Student: The target is an SCP2 domain-containing protein from Anaerolinea, possibly just one domain of it, and the binder is a nanobody.

Target sequence: MQVQSEKFWRVEEIMQEPEKNQITQILLQAFQPEKAGGIKAVIQVELSGMNGGNYYLRIENGHLEGGEGRVEKPHLTLVSDMQTLMDILQKKSDPMNAFFQGRLQVKGDMGLAMKLIQVFKNPWS

Starting nanobody: QVQLQESGGGLVQAGGSLRLSCAASGRINSDSILGWFRQAPGTEREFVAAIERRDEITYYADSVKGRFTISIDKAKNTVYLQMNSLKPEDTAVYYCAAAQRTPSGDIKHYWGQGTQVTVSS

Co-folded model of the target and the binder:
Amino acid sequence: MQVQSEKFWRVEEIMQEPEKNQITQILLQAFQPEKAGGIKAVIQVELSGMNGGNYYLRIENGHLEGGEGRVEKPHLTLVSDMQTLMDILQKKSDPMNAFFQGRLQVKGDMGLAMKLIQVFKNPWS
Amino acid sequence: QVQLQESGGGLVQAGGSLRLSCAASGRINSDSILGWFRQAPGTEREFVAAIERRDEITYYADSVKGRFTISIDKAKNTVYLQMNSLKPEDTAVYYCAAAQRTPSGDIKHYWGQGTQVTVSS
Repeated sequence: MQVQSEKFWRVEEIMQEPEKNQITQILLQAFQPEKAGGIKAVIQVELSGMNGGNYYLRIENGHLEGGEGRVEKPHLTLVSDMQTLMDILQKKSDPMNAFFQGRLQVKGDMGLAMKLIQVFKNPWS
Repeated sequence: QVQLQESGGGLVQAGGSLRLSCAASGRINSDSILGWFRQAPGTEREFVAAIERRDEITYYADSVKGRFTISIDKAKNTVYLQMNSLKPEDTAVYYCAAAQRTPSGDIKHYWGQGTQVTVSS
């Protein structure tokens, strides 16, 4: 019996079959260390809806760590549904549109949130 | 609360220029973000430009970068959008918007009523 050992995550697969570690890996792939200079922060990400969840990101010295769960005192909390996050990462939706339309909620340091726009790229491009 | 009133819209030929103004009344926090959005008939409202009030850091949609400039006069609480090299696809209702933190830490959003910009070919 032959088992396929490698899975290449597509956007459609994430939306249909989200798994807890997939979100962290996608954000790690989107991260641009060269644009994160000077950022030292803990970001809470709350994804609503079915198969959503809580994720954290820790940025320091051009490194990103991430995982599942909540952190006690994040510098910034981002709240959205899964579709909004995927649309932003794919550059199908402008994060400023999402923010002002209420599809992406920002709690905490708004200036940090603005800086993060340039730090993450489309991980599938 | 915060009220936003746009002005400066109108009819202009392609290649022309127009300057929009947004007068904000009420208390505007130092850490507020102000911006411009637009909506053409049959489309969703889209981001155009934003400015952080405190540090005046600016952000632009790709479709307007290099042609539009956002600025703020903090003394007048007025945000401007200088629109150069206008194209027919810039035709839309332009809305001023603001976001700022309430004392409880929540972010509250405010919108103006819009001003029409029409770019003829």

Where do they meet?

Tutor: At a mostly helical patch near the target's C-terminus. Its hydrophobic residues include M96, F99, F100, M110, M114 and I117, alongside polar D94, N97, K115 and Q118 and a stretch of strand and loop around G108. Both chains are numbered sequentially, without an antibody numbering scheme, and all substitutions are in the nanobody. Every structure and binding effect here is computed, not measured.

Student: The first candidate combines A50Y in CDR2 with A99I and H109I in CDR3. What do the original residues touch?

Tutor: A50 grazes target M96, A99 rests against target F99 and F100, and H109 meets target F100 while hydrogen-bonding to the F99 backbone. The result is a large predicted loss, with no reliable placement of the nanobody. Enlarging the alanines may crowd the interface, but the individual effects can't be separated.

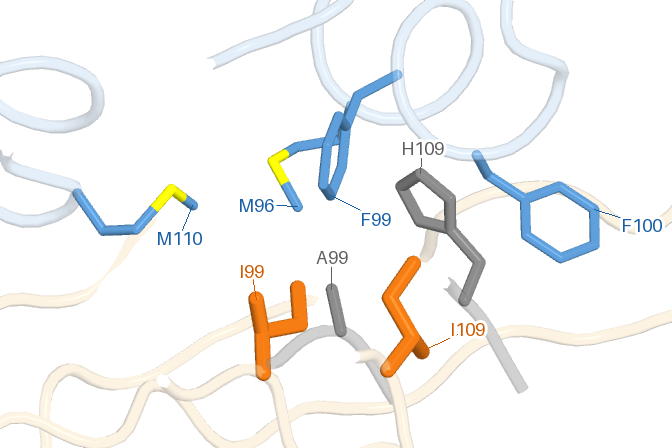
A99I and H109I near target F99 and F100, with old side chains gray, new ones orange and target residues blue. The close-ups each come from a single predicted structure, whose polar contacts are dashed; the discussion ignores those that don't recur across predictions.

Student: What about I33L, A97D and Q100E?

Tutor: I33, in CDR1, contacts target F100, M110 and M114. In CDR3, A97 sits against target F100 and Q100 brushes target M110. This candidate is predicted to bind much more weakly, and its pose is uncertain. A carboxylate against a phenyl ring is a plausible culprit, since burying charge is costly.

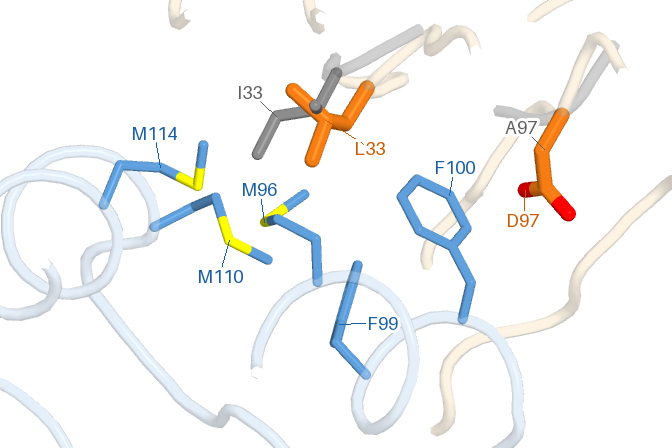
I33L and A97D beside target M96, F99, F100, M110 and M114.

Student: And Y59F, A97K and A99L?

Tutor: Y59, in CDR2, lies against target M114, and both alanines meet target F100, with A99 also touching target F99. The combination is predicted to diminish binding sharply, leaving no dependable pose. I suspect the longer side chains lack room beside those rings.

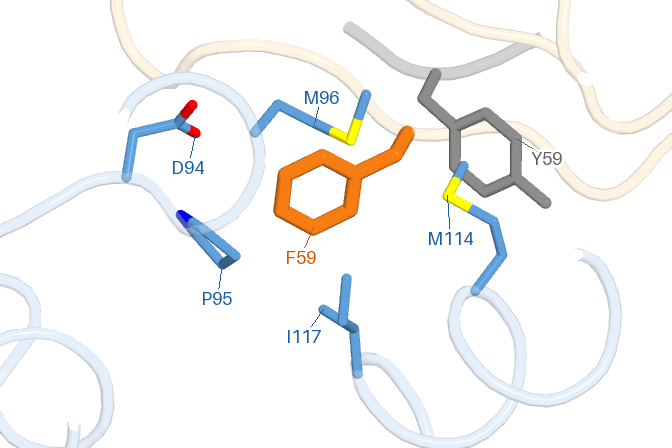
Y59F with target D94, P95, M96, M114 and I117.

Student: What does A98G do alone?

Tutor: A98, in CDR3, only skims target F100. Removing its methyl group gives a predicted loss. Glycine keeps the same faint contact, so the interface offers no explanation; extra flexibility at the loop's base is one possibility.

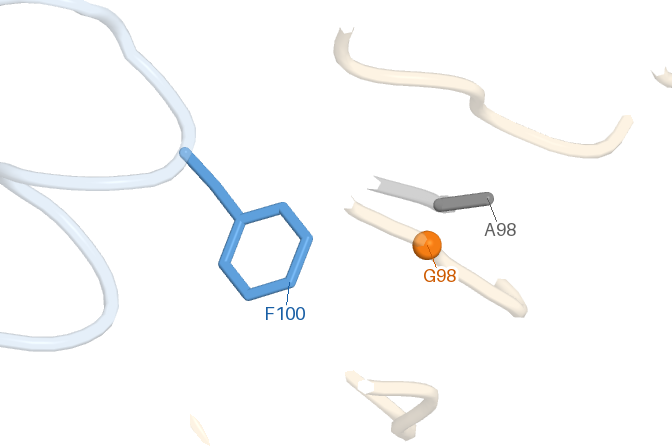
A98G near target F100.

Student: Next come A99G, R101Y and I107V, all in CDR3.

Tutor: A99 touches target F99 and F100, R101 hydrogen-bonds to the backbone of target G108, and I107 contacts target F99 and M110. The candidate is predicted to bind more weakly. Y101 hydrogen-bonds along the target backbone from G108 to M110, but G99 has no lasting contact, V107 loses target M110, and framework F47 loses target D94. The lost packing may outweigh the new bonds.

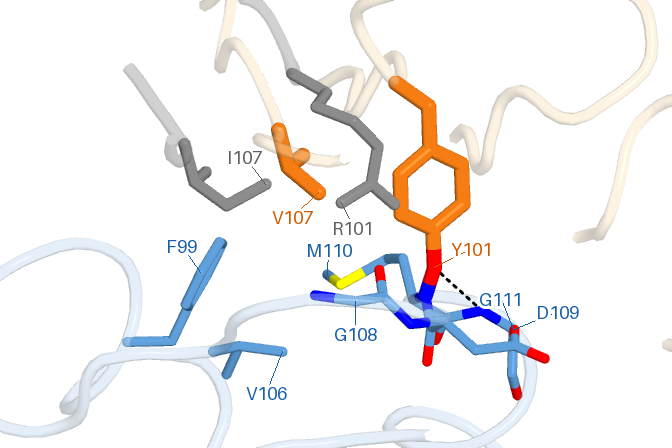
R101Y and I107V with target F99, V106, G108, D109 and M110.

Student: How about N29P, L34F and I107L?

Tutor: N29 and L34, in CDR1, have no consistent target contact, whereas I107 spans target F99 and M110. Here there is a predicted loss. P29 stays clear, F34 grazes target F100, and L107 gives up target M110. Meanwhile I33 picks up target F99, and R101 bonds to the target V106 backbone but loses its packing against G108. Weaker cover of M110 could matter, as could a reshaped CDR1.

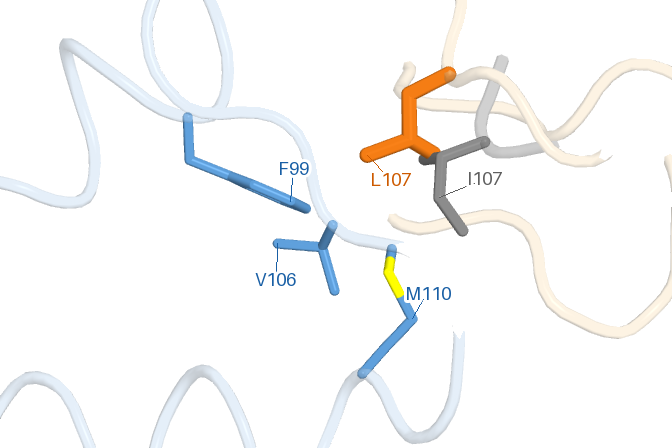
I107L beside target F99, V106 and M110.

Student: What happens with D31T, A98I and R101I?

Tutor: D31, in CDR1, lightly touches target M110, A98 skims target F100, and R101 bonds to target G108. Predicted binding falls steeply. T31 loses its contact, I98 remains marginal, and I101 trades the hydrogen bond for contact with target M110. These modest changes don't explain so large a drop, though a branched residue at 98 might disturb the loop.

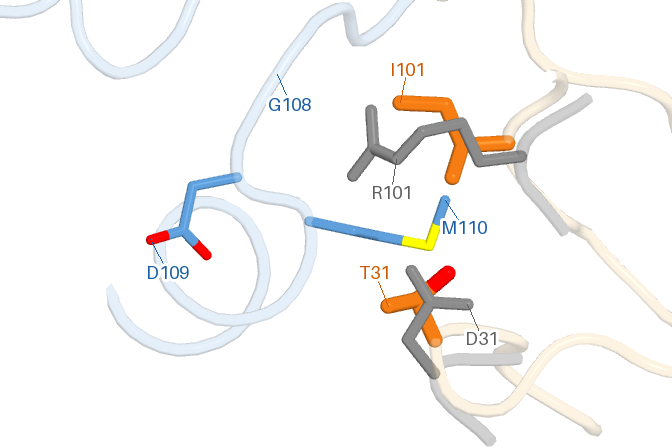
R101I and D31T near target G108, D109 and M110.

Student: And I33A, Y59F and R101L?

Tutor: I33 touches target F100, M110 and M114, Y59 touches M114, and R101 has its bond to target G108. Predicted binding is about unchanged. A33 loses target F100 and L101 loses the bond, while F59 adds target M96 and Q118, and E52 reaches target G111. Gains and losses may cancel.

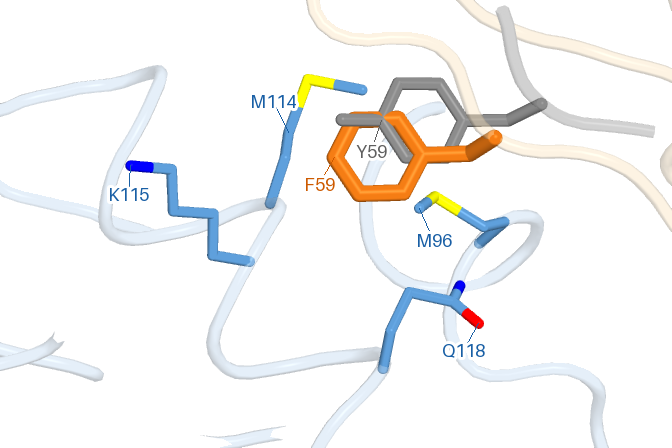
Y59F with target M96, M114, K115 and Q118.

Student: What about reversing a charge with R101E?

Tutor: R101 lies against target G108 and bonds to its backbone. The reversal has essentially no predicted effect. E101 merely brushes target G108 and M110, which suggests that neither arginine's charge nor its hydrogen bond contributes much.

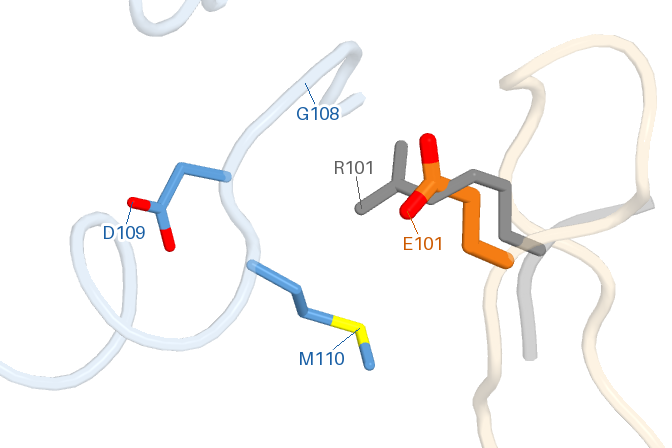
R101E near target G108, D109 and M110.

Student: And A97Q by itself?

Tutor: A97 presents its methyl group to target F100. Glutamine causes a large predicted loss, and no trustworthy pose emerges. Aspartate, lysine and glutamine all accompany the same result, so charge isn't required: the spot probably has no room for a larger polar side chain.

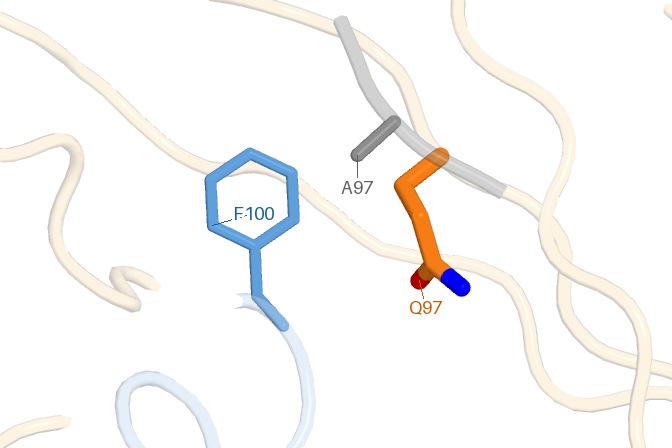
A97Q beside target F100.

Student: The next candidate has Y59K, R101Y and H109I.

Tutor: Y59 meets target M114, R101 bonds to target G108, and H109 touches target F100 and bonds to the F99 backbone. Together the substitutions are predicted to boost binding, so this replaces the start as the best design so far. K59 contacts target I117, Y101 keeps the G108 bond and adds target M110, and I109 retains target F100 without the hydrogen bond. I57 also reaches target K115. Added hydrophobic contact may help, but no single substitution can take the credit.

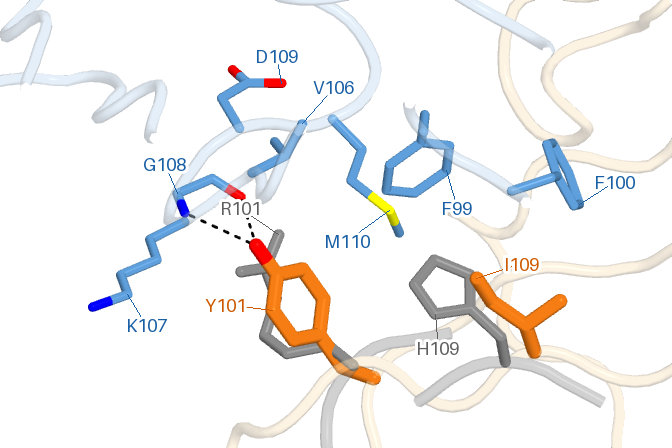
R101Y and H109I with target F99, F100 and V106 through M110.

Student: On that background, what about I33V, A50L and A98T?

Tutor: I33 contacts target F100, M110 and M114, A50 grazes target M96 and M114, and A98 skims F100. This candidate is predicted to bind far more weakly. V33 loses target F100, L50 presses against target M96, F100 and M114, and T98 stays peripheral. Alanine at 33 also loses F100 without an overall penalty, so crowding at 50 or a disturbance at 98 seems more likely.

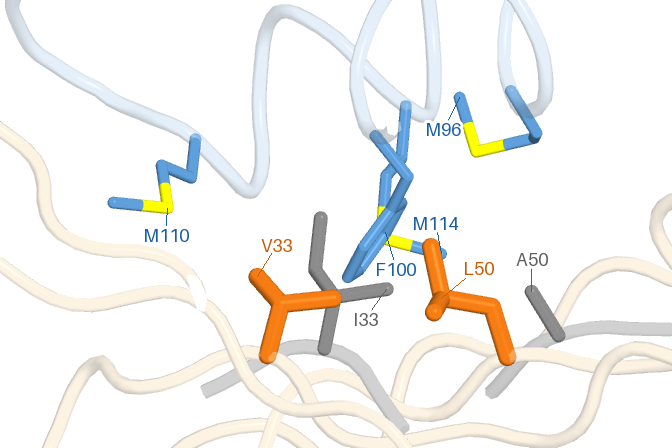
I33V and A50L among target M96, F100, M110 and M114.

Student: What does I33R do alone?

Tutor: I33 sits among target F100, M110 and M114. Arginine is predicted to diminish binding greatly, and the nanobody can't be placed with confidence. A long, charged side chain probably finds neither space nor polar partners in that greasy cluster.

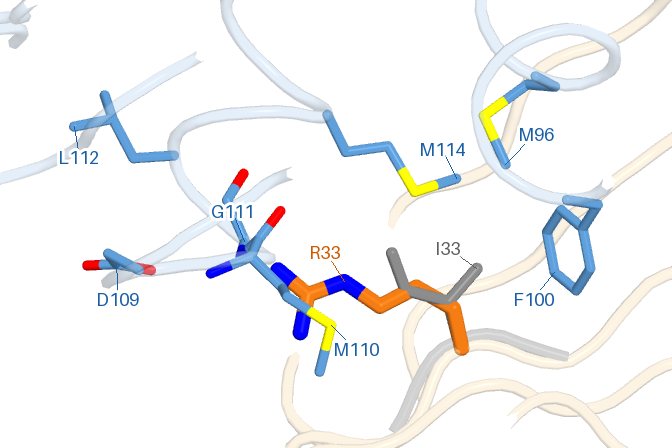
I33R laid onto the earlier design's pose, near target F100, M110 and M114.

Student: And I57W, A97Q and A98S?

Tutor: I57, in CDR2, leans on target K115, while A97 contacts target F100 and A98 just brushes it. The predicted loss is large, with no credible pose. A97Q alone does that to the starting design, so this says little about the other substitutions.

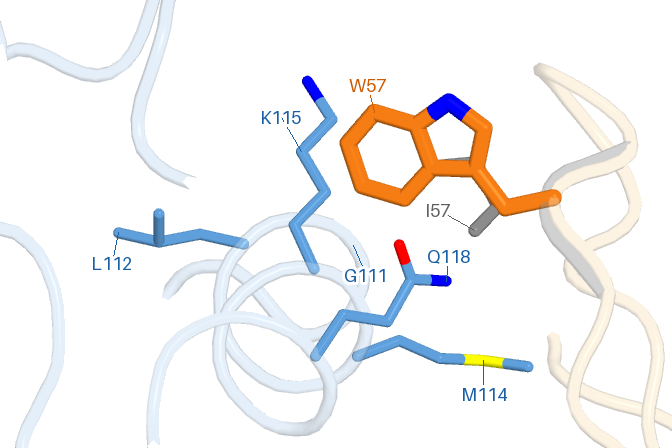
I57W laid onto the earlier design's pose, near target G111, M114, K115 and Q118.

Student: How does I109F fare?

Tutor: I109 touches target F100. Phenylalanine brings a predicted gain and is carried into the best design so far. F109 contacts both target F99 and F100, although I33 loses F100. Since this substitution stands alone, the gain is its own, probably because a broad aromatic ring covers the paired phenylalanines better.

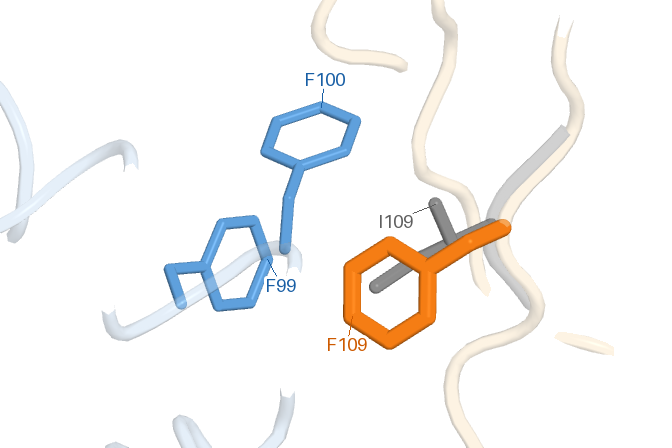
I109F beside target F99 and F100.

Student: Then S32Y, I57F and F109I?

Tutor: S32, in CDR1, grazes target M110, I57 contacts target G111, M114 and K115, and F109 spans target F99 and F100. The candidate is predicted to bind more weakly. Y32 stays marginal, F57 exchanges target G111 for Q118, and I109 loses target F99. I33 regains target F100, and R54 and D55 form salt bridges with target D109 and K115, respectively. These apparently don't make up for removing the ring at 109.

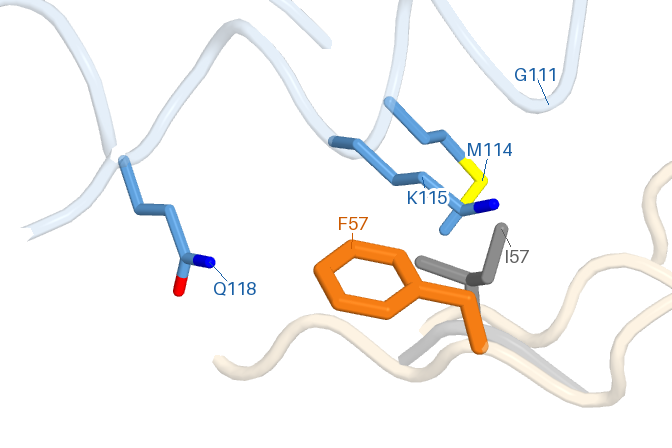
I57F with target G111, M114, K115 and Q118.

Student: What about E52Y, D55E and K59Y, all in CDR2?

Tutor: E52 touches target G111, D55 has no persistent contact, and K59 contacts target I117 and forms a salt bridge with target D94. This candidate is predicted to bind more tightly and becomes the best design so far. Y52 covers target M110, G111 and M114, while E55 grazes target K115. The restored Y59 hydrogen-bonds to target D94 and lies against M96, I117 and Q118. A50 also settles against target M96, and T58 gains a backbone hydrogen bond with target Q118. Broader aromatic packing is a likely reason, though the contributions aren't isolated.

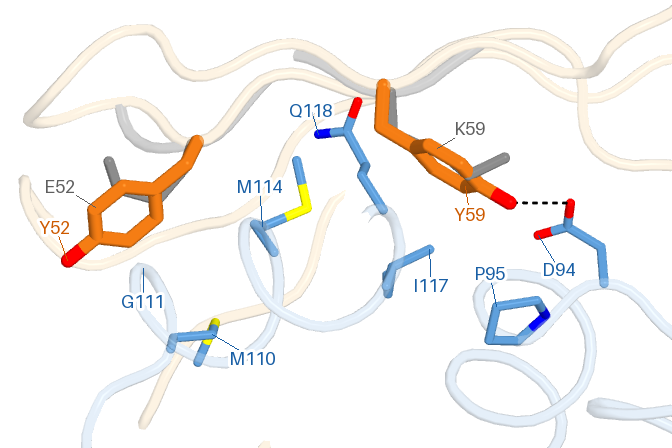
K59Y and E52Y with target D94, M110, G111, M114, I117 and Q118.

Student: And I51V, Y52F and I107V?

Tutor: I51, in CDR2, brushes target M114, Y52 covers target M110, G111 and M114, and I107 meets target F99, V106 and M110. Predicted binding stays about level, so these aren't kept. V51 and F52 preserve their contacts, suggesting that the hydroxyl at 52 is dispensable. V107 holds only target F99 and I57 loses target G111, perhaps offset by an E55 salt bridge to target K115 and new Y101 contacts with target V106 and G108.

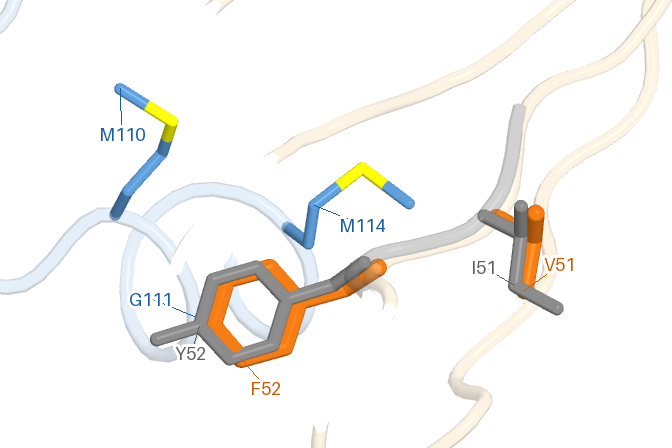
Y52F and I51V near target M110, G111 and M114.

Student: Which design is best overall?

Tutor: The one carrying E52Y, D55E, R101Y and H109F, with position 59 back at tyrosine. It is predicted to bind much more tightly than the start, and its modelled interface is confident.

Final nanobody: QVQLQESGGGLVQAGGSLRLSCAASGRINSDSILGWFRQAPGTEREFVAAIYRREEITYYADSVKGRFTISIDKAKNTVYLQMNSLKPEDTAVYYCAAAQYTPSGDIKFYWGQGTQVTVSS

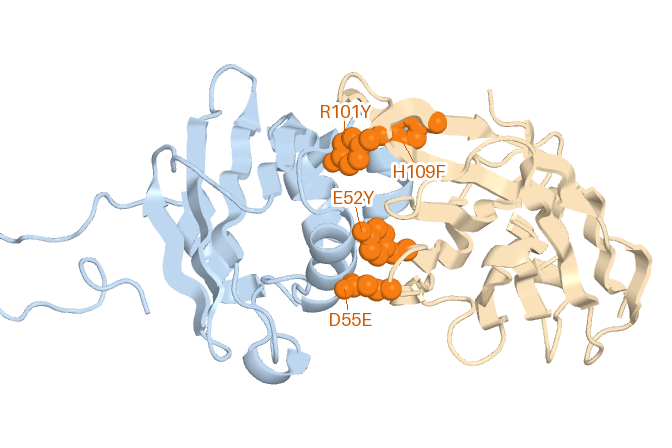
The final complex, with the target pale blue, the nanobody pale orange and side chains that differ from the start as orange spheres.

Student: So what does this target want from a binder?

Tutor: The predictions favor hydrophobic cover with a close fit. Target F99 and F100 suit small alanines at nanobody positions 97 and 99, with an aromatic ring at 109, the clearest individual gain. Framework F37, F47 and W111 complete the cover over target M96 and F100, and F47 makes a backbone hydrogen bond with target N97.

Around target M110 and M114, they favor a compact nonpolar residue at 33, alanine at 50 and an aromatic at 52, with isoleucine at 107 reaching M110. At the edges, I57 meets target K115, Y59 combines packing with a hydrogen bond to target D94, and Y101 bonds to the target G108 backbone, though position 101 tolerates variety. Those preferences rest mostly on combined substitutions.

The predictions argue most directly against a larger polar residue at 97, arginine at 33 and glycine at 98. Bulk at 50, or replacing alanine at 98 or 99 with anything else tried, also accompanies predicted losses, so those small residues are best left in place.